The target is 5-formyltetrahydrofolate cyclo-ligase from Zetaproteobacteria.

Target sequence: MISSDKNVLRSSALSARRELSPEQRSAYSRTICLRLHEILAAAQPDCLLAYRSLPNEVDTTPLFQDTATQLYAPVTHHHEHMEWRKICRDTVWHAGVFGVDEPQEGPLWSAASGHTILVCPLVAFDQRGNRLGMGKGCFDFWLAQYRSSIDQVIGLAFSCQQVAEVPAERHDMPMDFIITEKEVTQCLKR

Starting minibinder sequence: LLREELEFIVNTGSPTMAGLEKVREPLEGKYPELFAIVEKMIANYNDGKKMDKYIAQLAVAVEKMN

In silico complex, binder last:
Amino acid sequence: MISSDKNVLRSSALSARRELSPEQRSAYSRTICLRLHEILAAAQPDCLLAYRSLPNEVDTTPLFQDTATQLYAPVTHHHEHMEWRKICRDTVWHAGVFGVDEPQEGPLWSAASGHTILVCPLVAFDQRGNRLGMGKGCFDFWLAQYRSSIDQVIGLAFSCQQVAEVPAERHDMPMDFIITEKEVTQCLKR
Amino acid sequence: LLREELEFIVNTGSPTMAGLEKVREPLEGKYPELFAIVEKMIANYNDGKKMDKYIAQLAVAVEKMN
Repeated sequence: MISSDKNVLRSSALSARRELSPEQRSAYSRTICLRLHEILAAAQPDCLLAYRSLPNEVDTTPLFQDTATQLYAPVTHHHEHMEWRKICRDTVWHAGVFGVDEPQEGPLWSAASGHTILVCPLVAFDQRGNRLGMGKGCFDFWLAQYRSSIDQVIGLAFSCQQVAEVPAERHDMPMDFIITEKEVTQCLKR
Repeated sequence: LLREELEFIVNTGSPTMAGLEKVREPLEGKYPELFAIVEKMIANYNDGKKMDKYIAQLAVAVEKMN
């Protein structure tokens, strides 16, 4: 498998995602968040690290409205420097370097913060649970450094982002679960 | 810096208006093709089919940056 195959797969999955109506995207996002909450209720993590959704991504807004678990949002300075800051009612948000809402202040997450689940975006996935991210993006770089400190990594996607086969490479970060509006996929290849 | 921001837009396929505005000014006068594409993306922000087209054009143009 070569890099150009990944770019074709990315383009195809992003196009399918863009074709969802706003109503479909909203309804599917609600279902996905409900499935995620079931996993979180069973796992009982101390910390939840969750991305702030872009316009066409699975809408993560519901995660940020109910915070029984300590919730952290990403802050990105550049693609090699991402950190996570704790959210509370008083959190002031601003558009970060890439135009994504980021908390202005808050305690930093660290490997010592406890049982941690990471919720991350993805562009494409296959039936085996392999994922394709943005390429050398912030999440990929961060996880290369911190994966051993994360108890579970959960990807959120719409079912239309599924492709026949994602080429797996040595440096690709594994997911534990991929959640769509249709199902929860447990990734068994570890 | 600027290349990273443009690559983020291309690779996510889902820019925010804030993200587009952040790249617009540095492109002006320095990267006319990229600037023109970003201006069209801003002007057509709510048109998904046009955005697909402009994201594809941006991807090609970003590869030409040095």

Every structure and binding outcome described here is a computational prediction, and none has been measured.

The first step makes the replacements E4D and G19A in the starting design, which is the initial reference (the best design so far). In summary, the predicted change is neutral. The binder's Glu4 hydrogen-bonds to target His79, whereas the shorter Asp4 only grazes His79 and Phe98. Ala19, like the glycine before it, hardly reaches target Phe98 and Gly99. Binder Ser14 gains contact with target Asn56, which may offset the lost bond. The reference is unchanged.

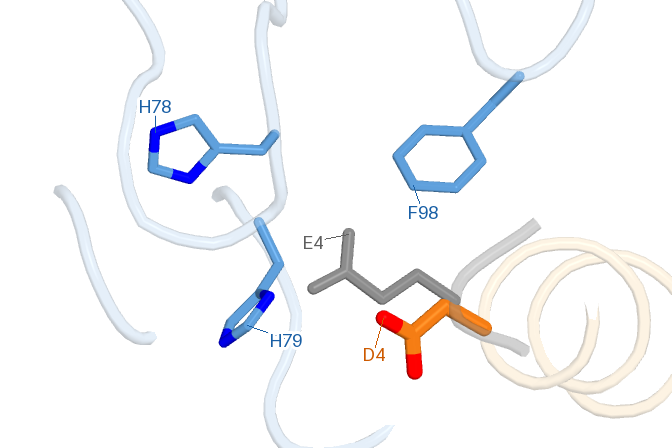
E4D beside target His78, His79 and Phe98, with the old side chain in gray, the new one in orange and target residues in blue. These views use one predicted model apiece and draw its polar contacts as dashes; the text counts only contacts that most of the models share.

The second step combines G13M and T16Y. This variant should bind less tightly than the reference and is set aside. In the binder loop following helix 1, the Gly13 backbone hydrogen-bonds to target Arg18, while Thr16 rests against target Pro55 and Gly99 and bonds to the Gly99 backbone. The variant cannot be placed reliably on the target. Two bulky side chains may crowd this close-fitting loop, but their effects cannot be separated.

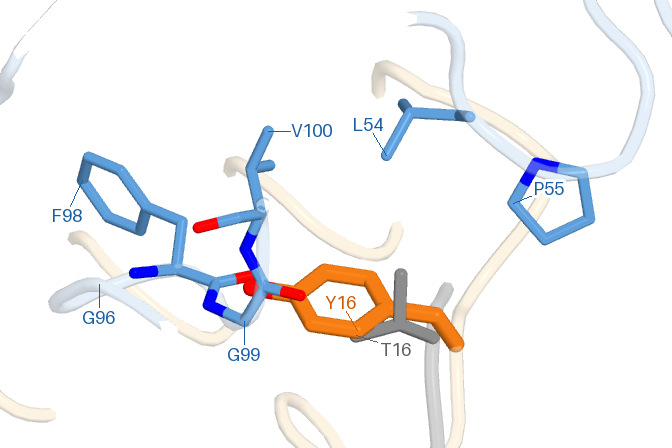
T16Y, with the variant laid onto the earlier design's pose, near target Leu54, Pro55, Phe98 and Gly99.

The third step tests S14D alone. Versus the reference, it is predicted to bind worse. Binder Ser14, in the same loop, lies against target Leu54 and hydrogen-bonds to Asn56. With aspartate there, no dependable binding arrangement emerges, so contacts offer no explanation. The serine stays.

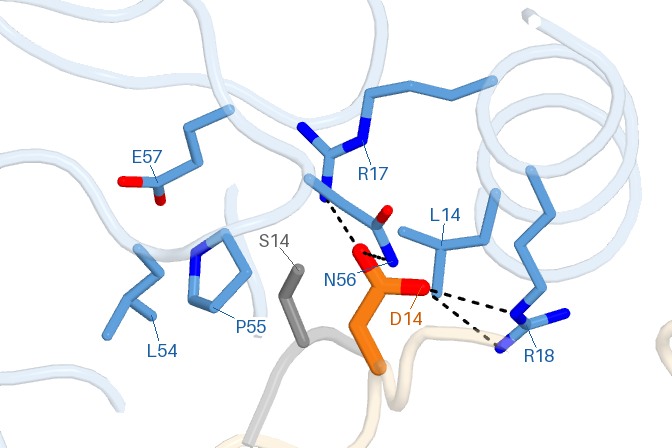
S14D near target Arg17, Arg18, Leu54 and Asn56.

The fourth step pairs S14D with G19L. When both enter the binder, predicted affinity rises. Asp14 forms a salt bridge with target Arg17, nestles against Leu54, Pro55 and Asn56, and hydrogen-bonds to the side chain and backbone of Asn56. In binder helix 2, Leu19 gives target Phe98 a hydrophobic partner that glycine could not supply. Since S14D alone is unfavorable, the leucine makes the difference here, perhaps by steadying a pose in which the aspartate finds its partners. This variant becomes the reference.

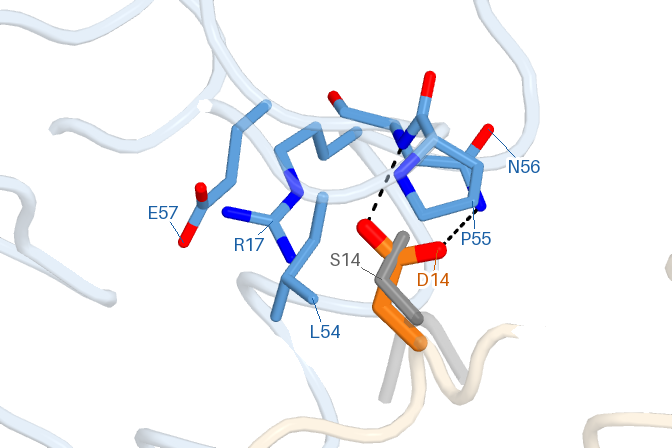
S14D with target Arg17, Leu54, Pro55 and Asn56.

The fifth step introduces D14L and L19Y. The bottom line is much poorer predicted binding, and neither is kept. The model gives no trustworthy pose. Leucine at binder position 14 cannot reproduce the salt bridge to target Arg17 or the side-chain hydrogen bonding to Asn56, and tyrosine may be too large for the place Leu19 occupies beside target Phe98. Either could account for the loss.

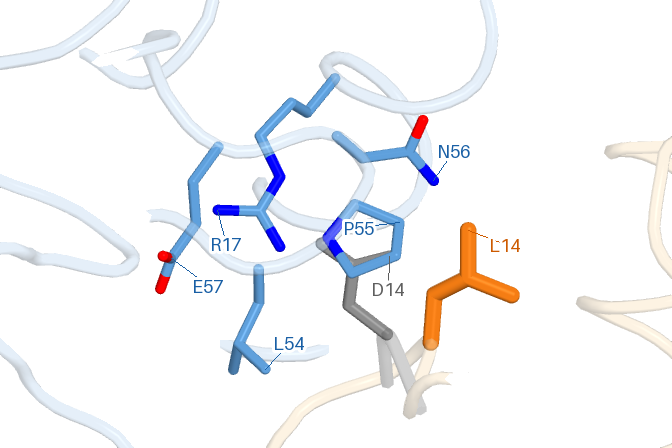
D14L near target Arg17, Pro55 and Asn56.

The sixth step tests N11S. In comparison to the reference, the binder carrying it shows essentially no change in predicted affinity. Asn11, in binder helix 1, lies against target Met134 and hydrogen-bonds to its backbone. The smaller serine only brushes target Leu14 and Met134, and binder Phe8 also loses touch with Met134. These contacts therefore appear dispensable. The reference retains Asn11.

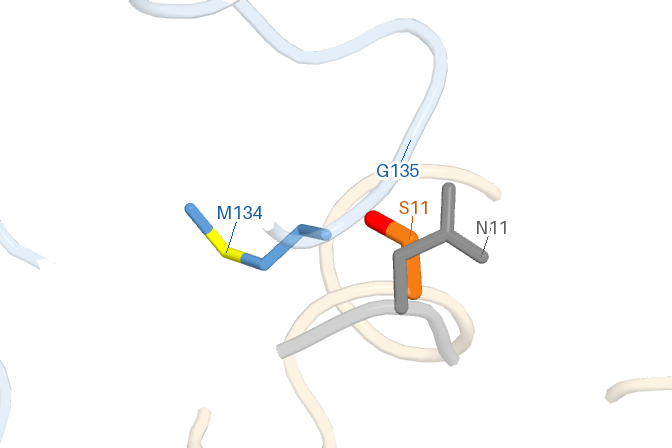
N11S beside target Met134 and Gly135.

The seventh step combines D14S and G48N. The predicted result, in summary, is neutral. Ser14 gives up the salt bridge to target Arg17 but still touches Leu54 and Asn56 and bonds to the Asn56 backbone. In binder helix 4, Asn48 lies along target Arg18 and hydrogen-bonds to its backbone, where glycine made only a glancing contact. The gain may balance the loss, or serine may simply suffice once Leu19 is present. Neither replacement is carried forward.

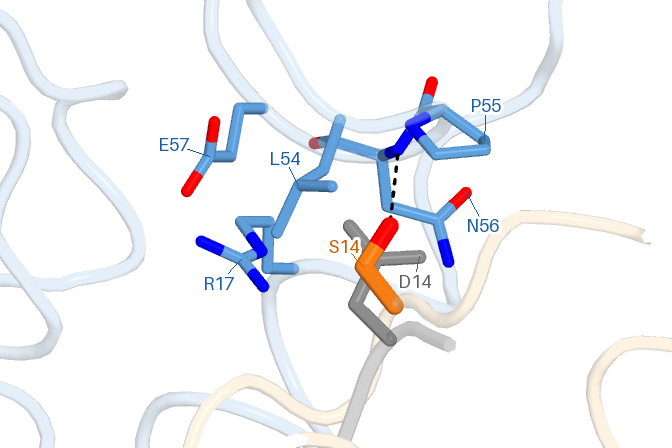
D14S with target Arg17, Leu54 and Asn56.

The eighth step introduces E5Q and P26E. This variant should bind far more tightly than the reference, and takes its place. Gln5 keeps the contact that Glu5 made from binder helix 1 to target Phe98, and adds a hydrogen bond to the backbone of Val97. Its amide can donate to a carbonyl, which a charged carboxylate cannot. Meanwhile, binder Lys22 loses its own bond to that backbone. Position 26 makes no lasting target contact as either residue, although removing a proline could stabilize helix 2. The credit cannot be divided between the two.

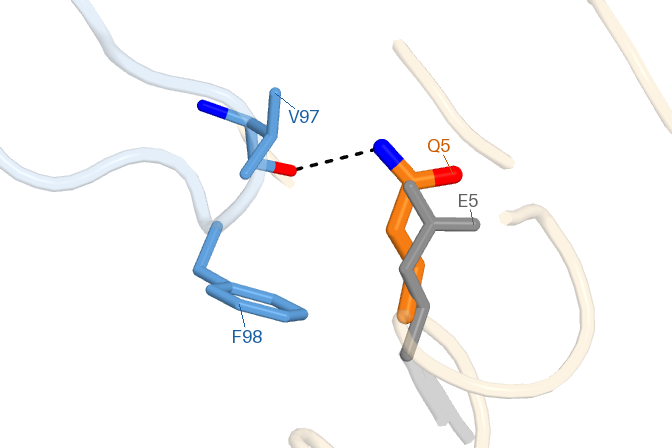
E5Q beside target Val97 and Phe98.

The ninth step tests D14N. Versus the reference, it is predicted to bind worse. Binder Asn14 still touches target Pro55 and hydrogen-bonds to Asn56, but loses the Arg17 salt bridge, the Leu54 contact and the bond to the Asn56 backbone. The residues are similar in size, so charge and hydrogen-bonding pattern probably matter. Serine, tolerated in the seventh step, also lacked the charge but preserved the latter two contacts. Asp14 stays.

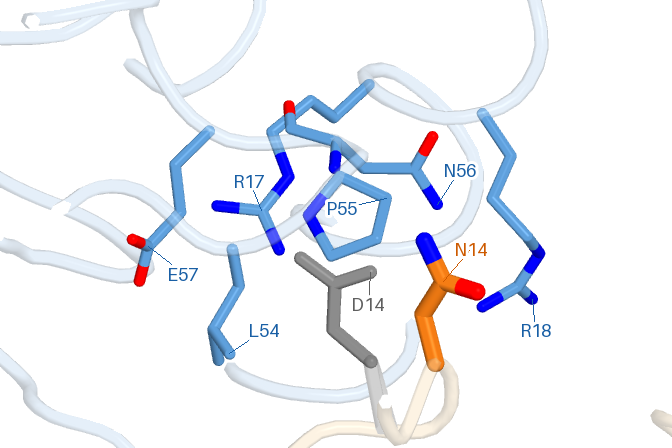
D14N near target Arg17, Arg18, Pro55 and Asn56.

The tenth step pairs E4V with T16V. With these in the binder, predicted affinity falls, and both are dropped. Val4 maintains contact with target Phe98 but cannot hydrogen-bond to His79. Val16 sits against target Pro55 and Gly99 much as threonine does, but lacks the hydroxyl that bonds to the Gly99 backbone. Because the His79 bond was lost without evident cost in the first step, Thr16 is the likelier source of the decline, though this is not isolated.

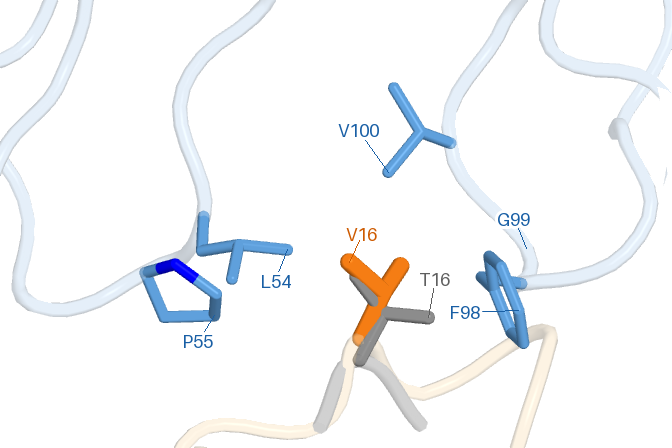
T16V with target Pro55, Phe98 and Gly99.

The eleventh step combines E4K and T12A. The bottom line is poorer predicted binding. Lys4 touches target His79 without the glutamate's hydrogen bond or its Phe98 contact. Ala12, in binder helix 1, meets target Met134 instead of Leu54. New contacts from binder Met51 to target Arg18 and from binder Asp52 to target Ser15 suggest a shift in position that does not compensate. The reference stands.

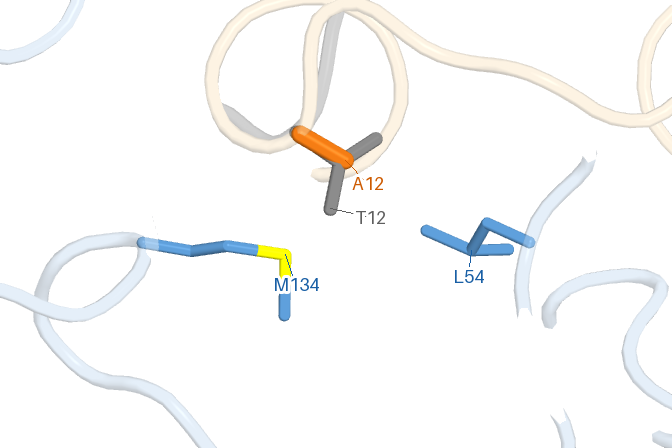
T12A near target Leu54 and Met134.

The twelfth step introduces N11F and P15M. In comparison to the reference, this binder shows a loss of predicted affinity and is not retained. Asn11 only skims the target in the current reference, whereas Phe11 lies against target Arg10 and Met134. Binder position 15 scarcely reaches target Pro55 as either residue, and binder Thr12 loses its contact with Leu54. The ring may displace helix 1, or the loop may loosen without its proline.

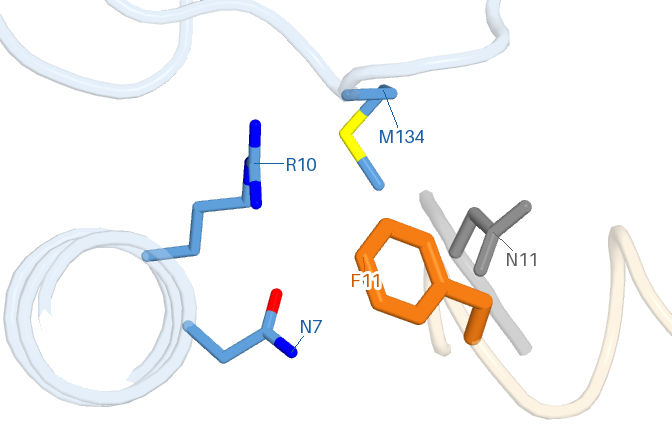
N11F beside target Asn7, Arg10 and Met134.

The thirteenth step pairs T12Y with L19F. The summary is a large predicted setback, and both are discarded. Tyr12 trades target Leu54 for Met134, and its backbone hydrogen-bonds to Arg17. Phe19 covers target Phe98 and Gly99. However, binder Asp14 loses Leu54, Pro55 and the Asn56 backbone bond while gaining a salt bridge to Arg18. The added bulk seems to push the binder loop out of its seat, outweighing the new contacts.

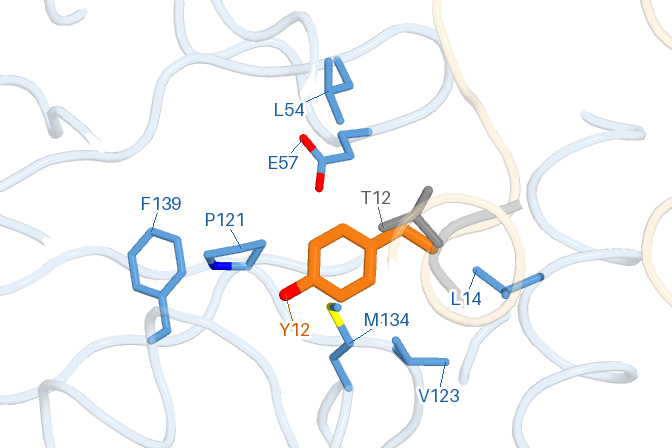
T12Y among target Leu54, Pro121, Val123, Met134 and Phe139.

The fourteenth step tests K22M. This variant should bind more tightly than the reference, and succeeds it. Lys22, in binder helix 2, now rests on target Ala95, whereas Met22 only lightly touches Gly96, Val97 and Gly99. The contacts do not explain the gain. One possibility is that an uncharged side chain is less costly to place beside this nonpolar stretch.

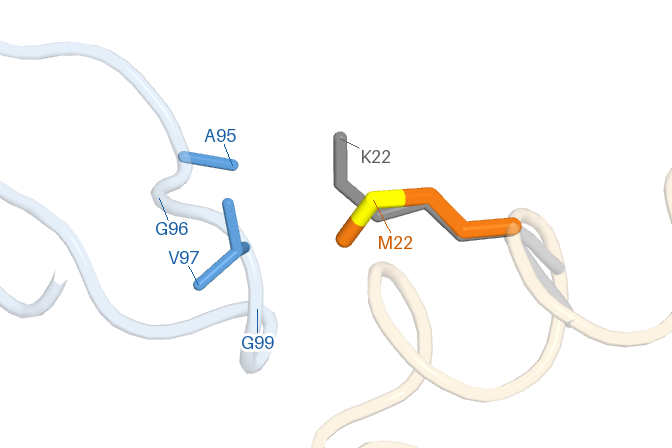
K22M near target Ala95, Gly96, Val97 and Gly99.

The fifteenth step combines D14G and I55Y. Versus the reference, the pair is predicted to bind worse and is not adopted. Gly14 forfeits the salt bridge to target Arg17 and the hydrogen bonds to Asn56, leaving only faint contact with Leu54, Pro55 and Asn56. Tyr55, in binder helix 4, reaches target Arg18, where isoleucine had no consistent partner, and binder Phe8 and Asn11 gain contact with Met134. These additions apparently cannot make up for the lost loop anchor.

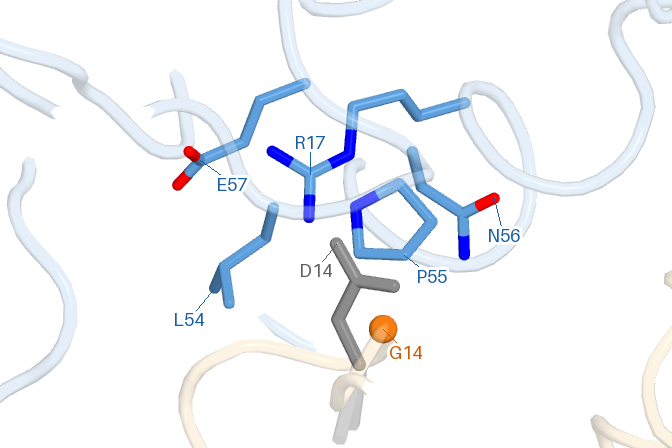
D14G with target Arg17, Leu54, Pro55 and Asn56.

The best design overall comes from the fourteenth step and carries E5Q, S14D, G19L, K22M and P26E. Its interface is modelled with confidence, and it is predicted to bind far better than the starting design.

Final sequence: LLREQLEFIVNTGDPTMALLEMVREELEGKYPELFAIVEKMIANYNDGKKMDKYIAQLAVAVEKMN

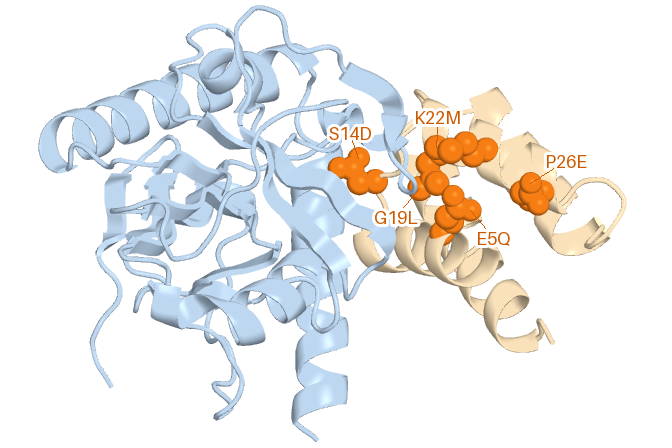
The final complex, with the target in pale blue, the binder in pale orange and side chains that differ from the start as orange spheres.

The predictions favor a binder that surrounds target Phe98 and fits closely against the Leu54 to Asn56 loop. Binder Phe8 and Leu19 supply hydrophobic contact with Phe98, and Gln5 adds an amide that bonds to the Val97 backbone, its benefit seen only together with Glu26. Position 14 suits a small hydrogen-bonding residue, with aspartate engaging both Arg17 and Asn56, but favored only once Leu19 is present. Threonine suits position 12, against Leu54, and position 16, where its hydroxyl meets the Gly99 backbone. Methionine is preferred to lysine at position 22. Binder Glu4 with target His79 and binder Asp52 with target Arg18 complete the interface, although the former bond seems expendable and the latter position was never varied.

The predictions disfavor asparagine at binder position 14. They also disfavor variants with leucine or glycine there, with Thr12 or Thr16 exchanged, or with bulky residues at 11, 13 or 19 beyond the size of leucine, though each of these was tested only in a pair. Extra contact with target Met134 brings no evident reward, particularly when it comes at the expense of Leu54.